# Minibinder variants against ribonuclease P protein component

The target is the ribonuclease P protein component from Tannerella.

Target sequence: MTTGETKNQLPKRERLYLKRDLERLFASGQSFIAYPLRVVYCSEPATDRAPGVAILASAPKRRVRHAVDRNRIKRLIREAYRTRKTPLTERCALHGRYLHIGFMYVGNDLPTHAAIEKAMHKAVSQILQKTT

Starting binder sequence: DDDFDFDFDDDDFDEGERLFFLAMYLRWILAPYNKDELKARMRKKGLSPAELLREVAAARFAELGEKRRKANQKQFDKHFPRLLKIAERYLSQ

The two are predicted to dock like this:
């Protein structure tokens, strides 16, 4: 039996967690809304690590009271990204670049799966348009 | 230009998520100015980075209703040391 299912988590190199990367995202990042997501991103030439994309998904307690719902929203964001990341990862590999993206849930209600998918499509398209 | 309504003290946040929200909070606080304007304001008024950050935050919170203003002031004060470090690096670049 093959294990044909992939975990819904991103590999560690695709997770945005290093303090310096997050601070650079603040200092140099560009931001836009793809409702119900706020998206912040920053691109830079790769140096000592392999080029590629790293993301962070978040869902704040003030928007979403219950932890199970916050975790579901973060999972929906990661799943929507994972199925749409290839143009971004290929572009980064081709041009030798890092791309760091923060996704922040800013919706007023619990989102549908479709709403997150639509927002992610818009977000990826806009990042591709705005970066090399 | 939107209200900031994220909770930094969420027990479910890991280090990266907390840092991300603090950075986005600072970004919202500083949004009315670009970096050069902030530096010019410090020079003109003789402010340290800490004094600048407190002044800009107070002006930002004054745009909110009373309940939100007090909540933001409390949250800002609690996280001020980390917010200041991020702001100092931003202003030094």
């Amino acid at each position: 039996m093959t294990t044909g299912e992939t975990k819904n988590q991103l590999p560690k190199r695709e997770r945005l967690y290093l303090k310096r990367d997050l601070e650079r995202l603040f200092a140099s990042g560009q931001s836009f809304i793809a409702y119900p997501l706020r998206v912040v991103y920053c691109s830079e030439p790769a140096t000592d690590r392999a080029p590629g994309v790293a993301i962070l998904a978040s869902a704040p307690k003030r928007r979403v009271r219950h932890a199970v719902d916050r975790n579901r929203i973060k999972r929906l964001i990661r799943e929507a990204y994972r199925t749409r990341k290839t143009p971004l990862t290929e572009r980064c590999a081709l041009h030798g670049r890092y791309l760091h993206i923060g996704f922040m849930y800013v919706g007023n209600d619990l989102p549908t799966h479709a709403a997150i998918e639509k927002a992610m499509h818009k977000a990826v398209s806009q990042i591709l348009q705005k970066t090399t | 230009d939107d209200d900031f309504d994220f909770d930094f003290d969420d027990d479910d946040f890991d280090e990266g998520e907390r840092l991300f929200f603090l950075a986005m909070y600072l970004r919202w606080i500083l949004a009315p100015y670009n970096k050069d304007e902030l530096k010019a304001r410090m020079r003109k008024k003789g402010l340290s980075p800490a004094e600048l950050l407190r002044e800009v935050a107070a002006a930002r919170f004054a745009e909110l209703g009373e309940k939100r203003r007090k909540a933001n002031q409390k949250q800002f004060d609690k996280h001020f040391p980390r917010l200041l470090k991020i702001a100092e690096r931003y202003l030094s670049q």

All structures and binding effects described here are computed predictions; none is measured.

## 1. A23I/A71R

One would expect the A23I/A71R variant to bind more tightly than the starting design, and it becomes the template for further edits. In binder helix 1, A23 reaches only target F26, whereas isoleucine also meets L22 and L25. Binder R71, in helix 4, gains contact with target R62 despite their like charges. Fuller coverage of the hydrophobic patch is a plausible cause, though the edits are not tested separately.

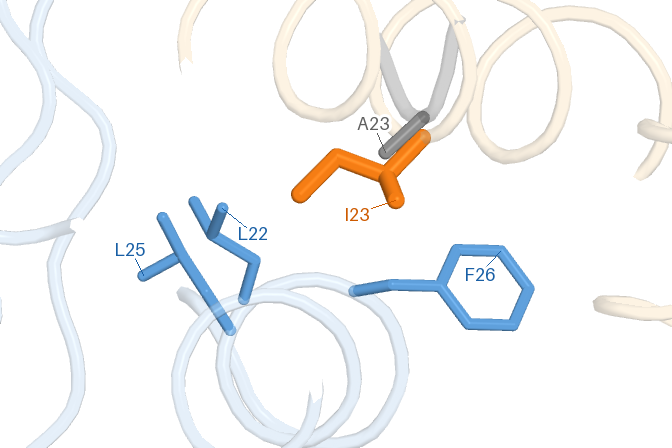
A23I beside target L22, L25 and F26, with the old side chain gray, the new one orange and target residues blue. These views use one predicted model apiece and draw its polar contacts as dashes; the discussion ignores those that don't recur across predictions.

## 2. G16D/E17L

The predicted outcome of G16D/E17L is a large loss of binding, so the template is kept. Binder E17 forms a salt bridge with target K74 and a hydrogen bond with S58, while binder G16 grazes target Y17, L22 and L56. The variant cannot be placed reliably on the target. Leucine can make neither polar bond, and aspartate may sit poorly against a largely nonpolar surface.

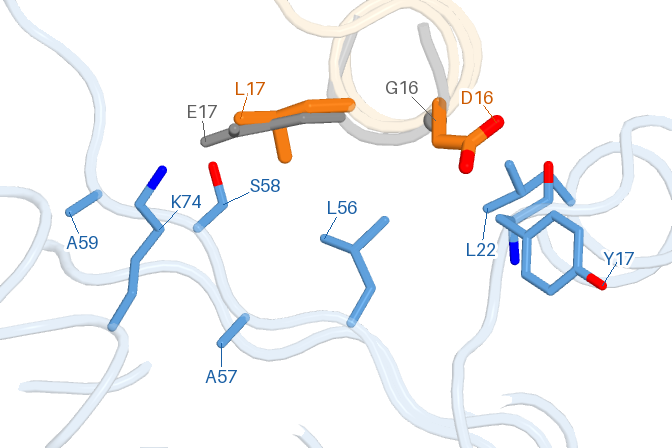
G16D/E17L laid onto the earlier design's pose, with target Y17, L22, L56, S58 and K74.

## 3. F13P/F21Y/L26V

With F13P/F21Y/L26V, predicted binding moves downward, and the edits are dropped. Binder F13 rests against target P60, a contact that proline gives up. Binder Y21 keeps target P60 and M104 but loses S58, and binder V26 still meets target F26. Binder R27 also loses its hydrogen bond to the target G29 backbone. Thinner packing around target P60 may contribute, but no edit can be singled out.

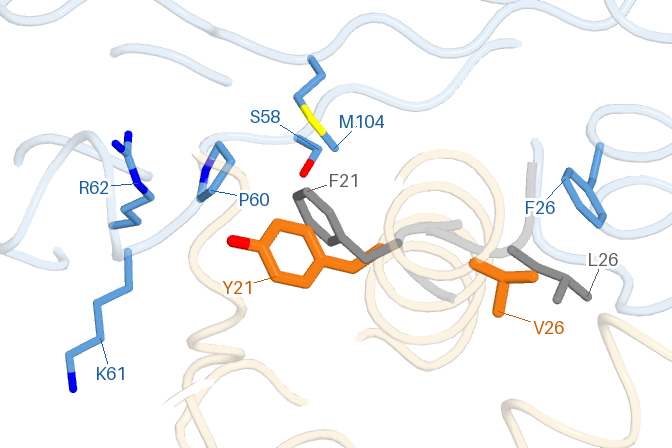
F21Y and L26V with target F26, S58, P60 and M104.

## 4. F21L/Y25F

The predicted effect of F21L/Y25F is that binding gets stronger, and both edits enter the template. Binder L21 retains target P60 but gives up the phenylalanine's contacts with S58 and M104. Binder position 25 makes no lasting contact before or after. Nearby, binder E17 gains a hydrogen bond to the target A59 backbone. The smaller leucine may let that glutamate settle better, although the contacts of the edited residues do not themselves explain the gain.

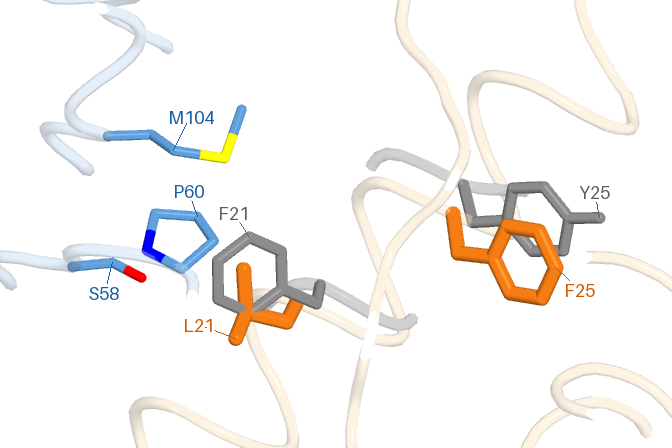
F21L/Y25F with target S58, P60 and M104.

## 5. E17F/L19A

The E17F/L19A variant is modelled as binding far less strongly than the template and is discarded. No dependable bound arrangement emerges. Phenylalanine cannot reproduce the polar bonds from binder E17 to target S58, A59 and K74, and alanine removes most of the side chain that binder L19 lays against target K19 and L22. This loss and that of variant 2 both involve replacing E17, which suggests that the glutamate matters.

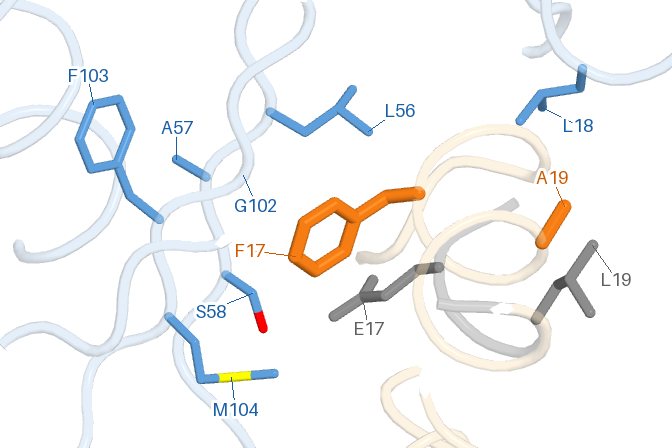
E17F/L19A with target L18, L56, S58, G102 and M104.

## 6. D7H/R27K

One would expect D7H/R27K to bind about as tightly as the template, which stays unchanged. Like the arginine it replaces, binder K27 lies against target F26 and hydrogen bonds to the backbone of F26 and G29. A long side chain ending in a hydrogen bond donor appears sufficient here. Binder position 7 stays peripheral, with aspartate brushing target K61 and histidine brushing K61 and R62.

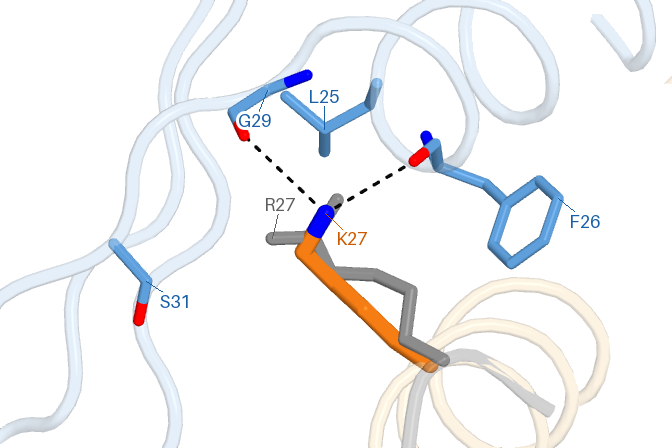
R27K with target L25, F26, G29 and S31.

## 7. G16A/K70A/A87V

The computed outcome of G16A/K70A/A87V is improved binding, and all three edits are carried forward. Binder G16 only skims target L22 and L56, whereas alanine sits against target Y17. Its methyl group adds nonpolar surface, and alanine generally favors a helix more than glycine does. Binder positions 70 and 87 have no stable target contact in either form, though they could act through the fold.

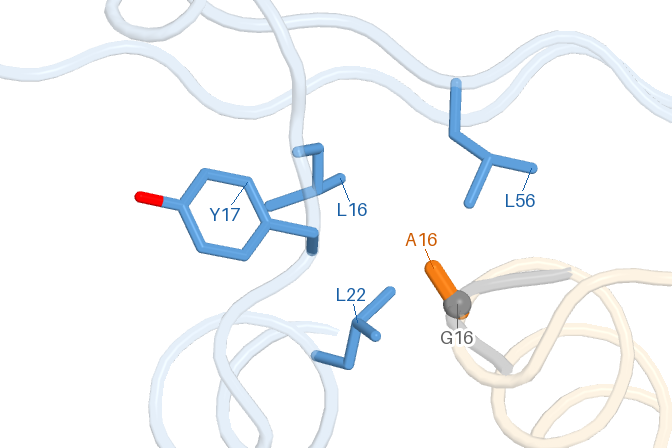
G16A with target L16, Y17, L22 and L56.

## 8. E17L/R27W

For E17L/R27W, the direction of predicted binding is downward, and the template stands. Binder L17 still touches target S58 but has no polar bonds to S58, A59 or K74; binder D12 switches its salt bridge from target R70 to K74. Binder W27 spreads over target F26, G29, Q30, S31 and V40, yet loses arginine's backbone hydrogen bonds. The broader packing apparently does not repay the lost polar interactions.

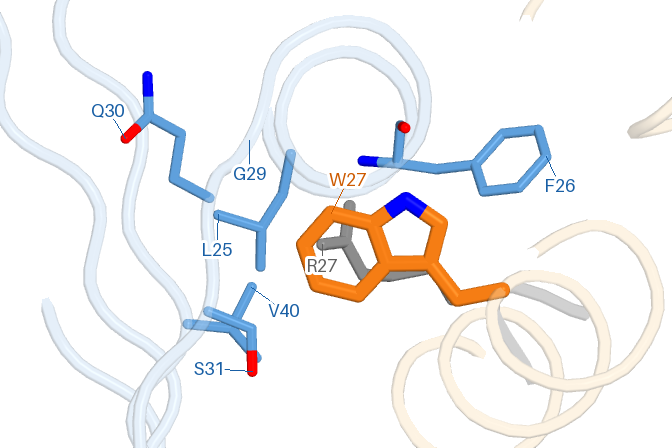
R27W with target F26, G29, Q30, S31 and V40.

## 9. D5Y/Y90L

D5Y/Y90L is expected to weaken binding and is not adopted. Binder D5 pairs with target R62, while tyrosine finds no steady partner, and the salt bridge from binder D10 to target R70 also disappears. Binder L90 meets target F26 and A27 as Y90 does. The contacts point to poorer charge pairing by the binder's acidic loop, although the smaller residue at 90 may share the cost.

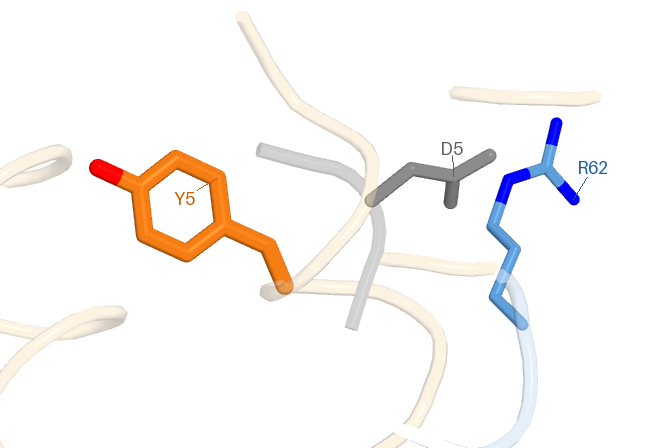
D5Y with target R62.

## 10. D1S/D5E/F20L

The D1S/D5E/F20L variant is predicted to bind less strongly than the template and is set aside. Binder F20 fills a mostly hydrophobic site formed by target L22, L25, V40, L56, S58, G102 and M104. Leucine reaches only L56 and G102, so underfilling is a reasonable explanation. Binder E5 keeps the salt bridge to target R62, and position 1 stays unengaged. Lost bonds from binder D3 to target R63 and from binder E17 to target A59 may also count.

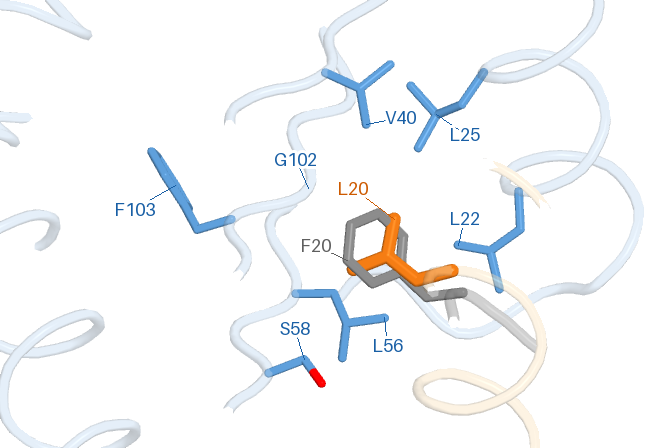
F20L with target L22, L25, V40, L56, S58 and G102.

## 11. A16G/I23A

One would expect A16G/I23A to bind more weakly than the template, which keeps A16 and I23. Both edits restore starting residues. Binder G16 loses the packing against target Y17, and binder A23 holds target F26 but no longer reaches L22. Binder L21 and M24 also lose target P60 and R38, respectively. This supports the value of A16 and I23 as a pair without separating their contributions.

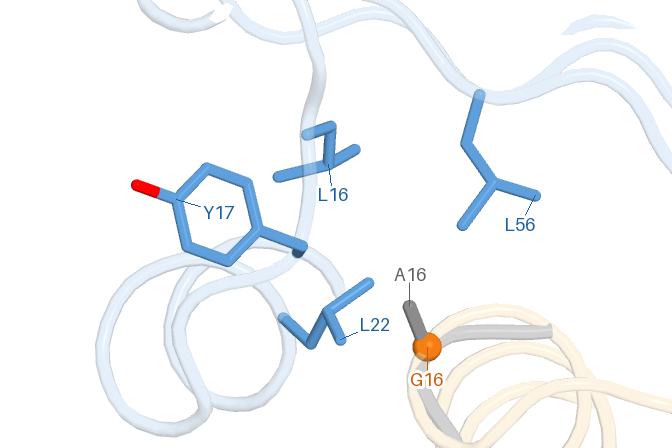
A16G with target L16, Y17, L22 and L56.

## 12. A16D/F20L

The modelled outcome of A16D/F20L is a large loss of binding, and neither edit is kept. Binder position 16 trades its contact with target Y17 for an aspartate against hydrophobic L56. Binder L20 again covers only part of the phenylalanine's site, here target L22, L56 and G102. The loss exceeds that of variant 10, which also carries F20L, suggesting an added penalty for placing a charge on this nonpolar surface.

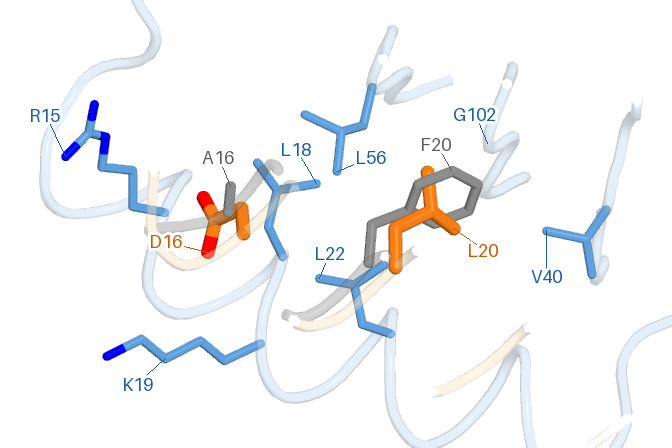
A16D/F20L with target L18, K19, L22, V40, L56 and G102.

## 13. L19Y/L21R

With L19Y/L21R, predicted binding stays about level, and the template is unchanged. Binder Y19 preserves leucine's contacts with target K19 and L22 and adds a hydrogen bond to E23. Binder R21 meets target P60 as leucine does. Elsewhere, binder I23 gains target E23 and L25, while binder F6 leaves target M104 and binder R27 loses its bond to the target F26 backbone. These changes may cancel.

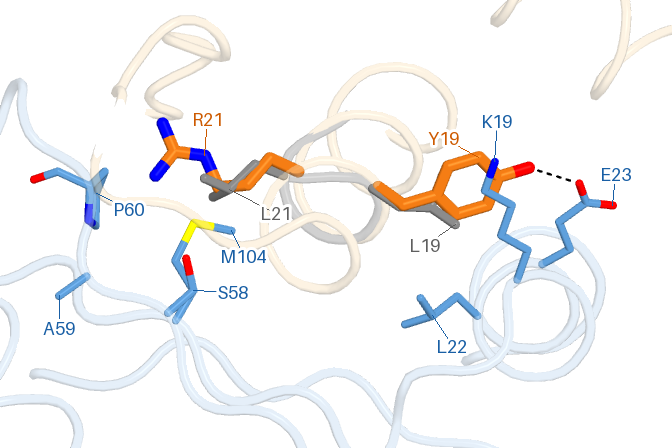
L19Y/L21R with target K19, L22, E23 and P60.

## 14. D5E/D7E

D5E/D7E is expected to leave binding neither stronger nor weaker, and it is not carried forward. Binder E5 maintains the salt bridge with target R62, and binder E7 stays at the fringe of target K61 and R62. Binder D3 loses its pairing with target R63 at no evident net cost. Taken with variant 9, this suggests that charge matters more than length at position 5.

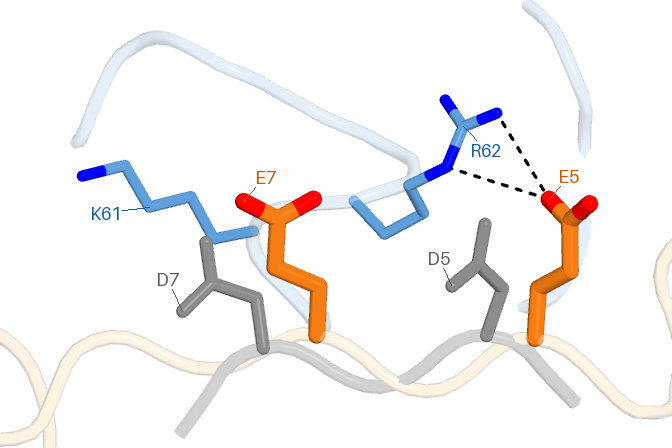
D5E/D7E with target K61 and R62.

## 15. D7Y/I86F

The D7Y/I86F variant is computed to bind about as strongly as the template, which is retained. Binder Y7 makes only the glancing contacts with target K61 and R62 that aspartate makes. Binder F86 keeps target F26 and extends to E23, while bonds from binder D3 to target R63 and from binder R27 to the target L25 backbone are lost. Both positions seem to accept a ring without clear benefit.

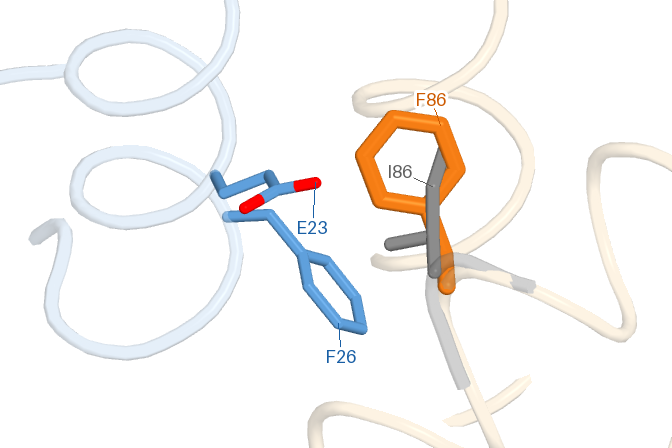
I86F with target E23 and F26.

## 16. F20Y/R71E

One would expect F20Y/R71E to bind more weakly than the template, so both edits are dropped. Binder Y20 occupies most of the phenylalanine's site and hydrogen bonds to the target G102 backbone, but loses M104. Binder E71 removes a like-charge pairing with target R62, yet scarcely contacts it and forms no salt bridge. Burying the tyrosine hydroxyl may cost more than its new bond returns, though that edit is not isolated.

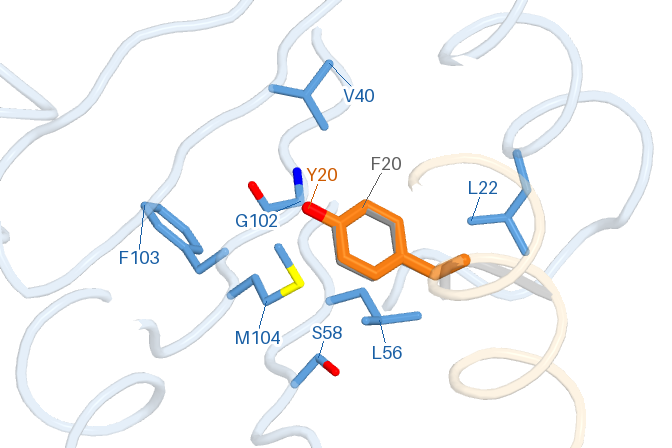
F20Y with target L22, V40, L56, S58, G102 and M104.

## 17. E17T/L30Y/R89L

The predicted outcome of E17T/L30Y/R89L is a loss of binding, leaving the template in place. Binder T17, short and uncharged, only grazes target L56 and S58 and lacks glutamate's bonds to S58, A59 and K74. Binder L89 gives up arginine's salt bridge with target E23, while binder Y30 keeps leucine's contact with target F26. The missing polar interactions at 17 and 89 are the likeliest causes.

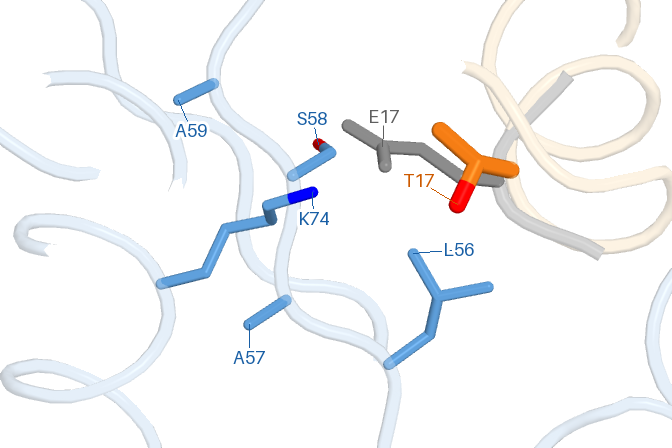
E17T with target L56, S58, A59 and K74.

## 18. I23K/R27Q

With I23K/R27Q, predicted binding falls steeply, and the variant is discarded. Its placement on the target is too uncertain to assign contacts. In the template, binder I23 covers target L22 and F26, where a lysine would probably bury a charge. Binder R27 bonds to the backbone of target L25, F26 and G29, which the shorter, neutral glutamine may struggle to reach.

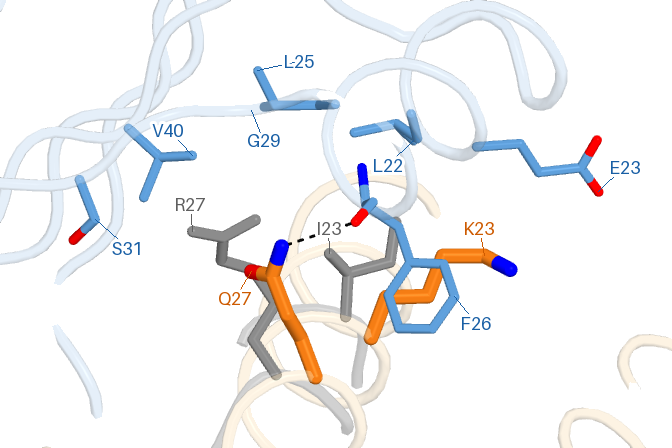
I23K/R27Q with target L22, L25, F26, G29 and V40.

## 19. L19R/L30F

L19R/L30F is predicted to strengthen binding, and this variant becomes the template. Binder R19 keeps leucine's packing against target K19 and L22 and adds a salt bridge to E23, as suits a long aliphatic stem with a charged tip. Binder F30 retains the contact with target F26, now between aromatic residues. Binder I23 gains target E23 and L25, but it also does so in variant 13 without a predicted benefit. Either edit, or both, may supply the gain.

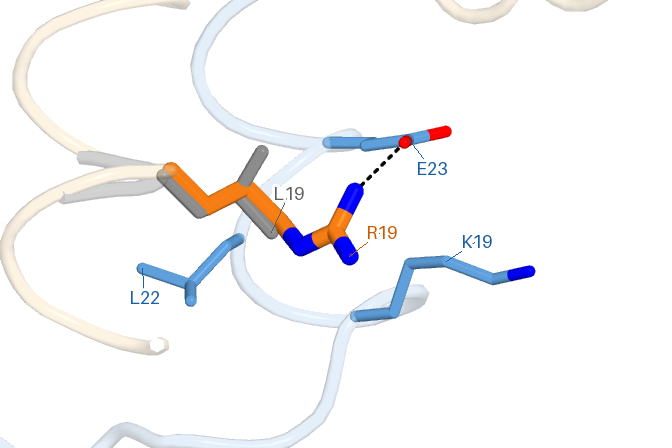
L19R with target K19, L22 and E23.

## Final design

Variant 19 is the best overall. It carries G16A/L19R/F21L/A23I/Y25F/L30F/K70A/A71R/A87V and is predicted to bind far better than the starting design, with a confidently modelled interface.

Final binder sequence: DDDFDFDFDDDDFDEAERRFLLIMFLRWIFAPYNKDELKARMRKKGLSPAELLREVAAARFAELGEKRRARNQKQFDKHFPRLLKIVERYLSQ

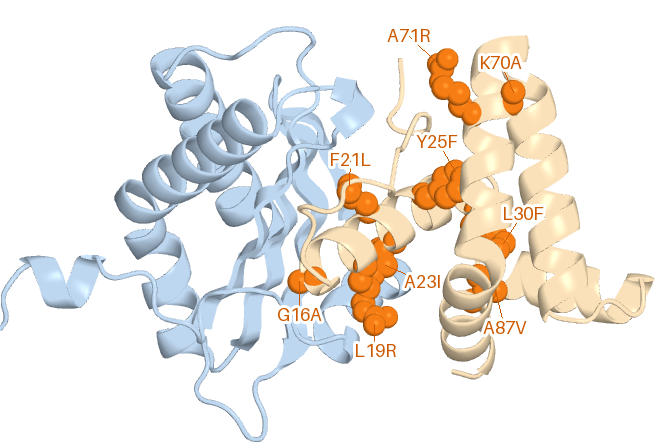
The whole final complex, with the target pale blue, the binder pale orange and side chains that differ from the start as orange spheres.

## What the target wants from a binder

The predictions favor an interface carried by binder helix 1, although each preference is inferred from edits made in combination. Its hydrophobic center is F20, in the site around target L22, L56 and M104, together with I23 against target L22, L25 and F26. Alanine at binder position 16 suits target Y17, and nonpolar or aromatic residues at binder positions 26, 30, 86 and 90 surround target F26.

Around this center, the predictions favor glutamate at binder position 17 for target S58, A59 and K74, and arginine or lysine at 27 for the target backbone near G29. Arginines at binder positions 19 and 89 complement target E23, and an acidic binder loop, including aspartate or glutamate at 5, complements target R62 and R70. Binder position 7 tolerates varied side chains.

The changes to avoid are those that accompany weaker predicted binding: replacing binder E17 with a nonpolar or short residue, exchanging F20 for leucine or tyrosine, putting aspartate at 16 or lysine at 23, and removing the acid at 5 or the long basic side chain at 27.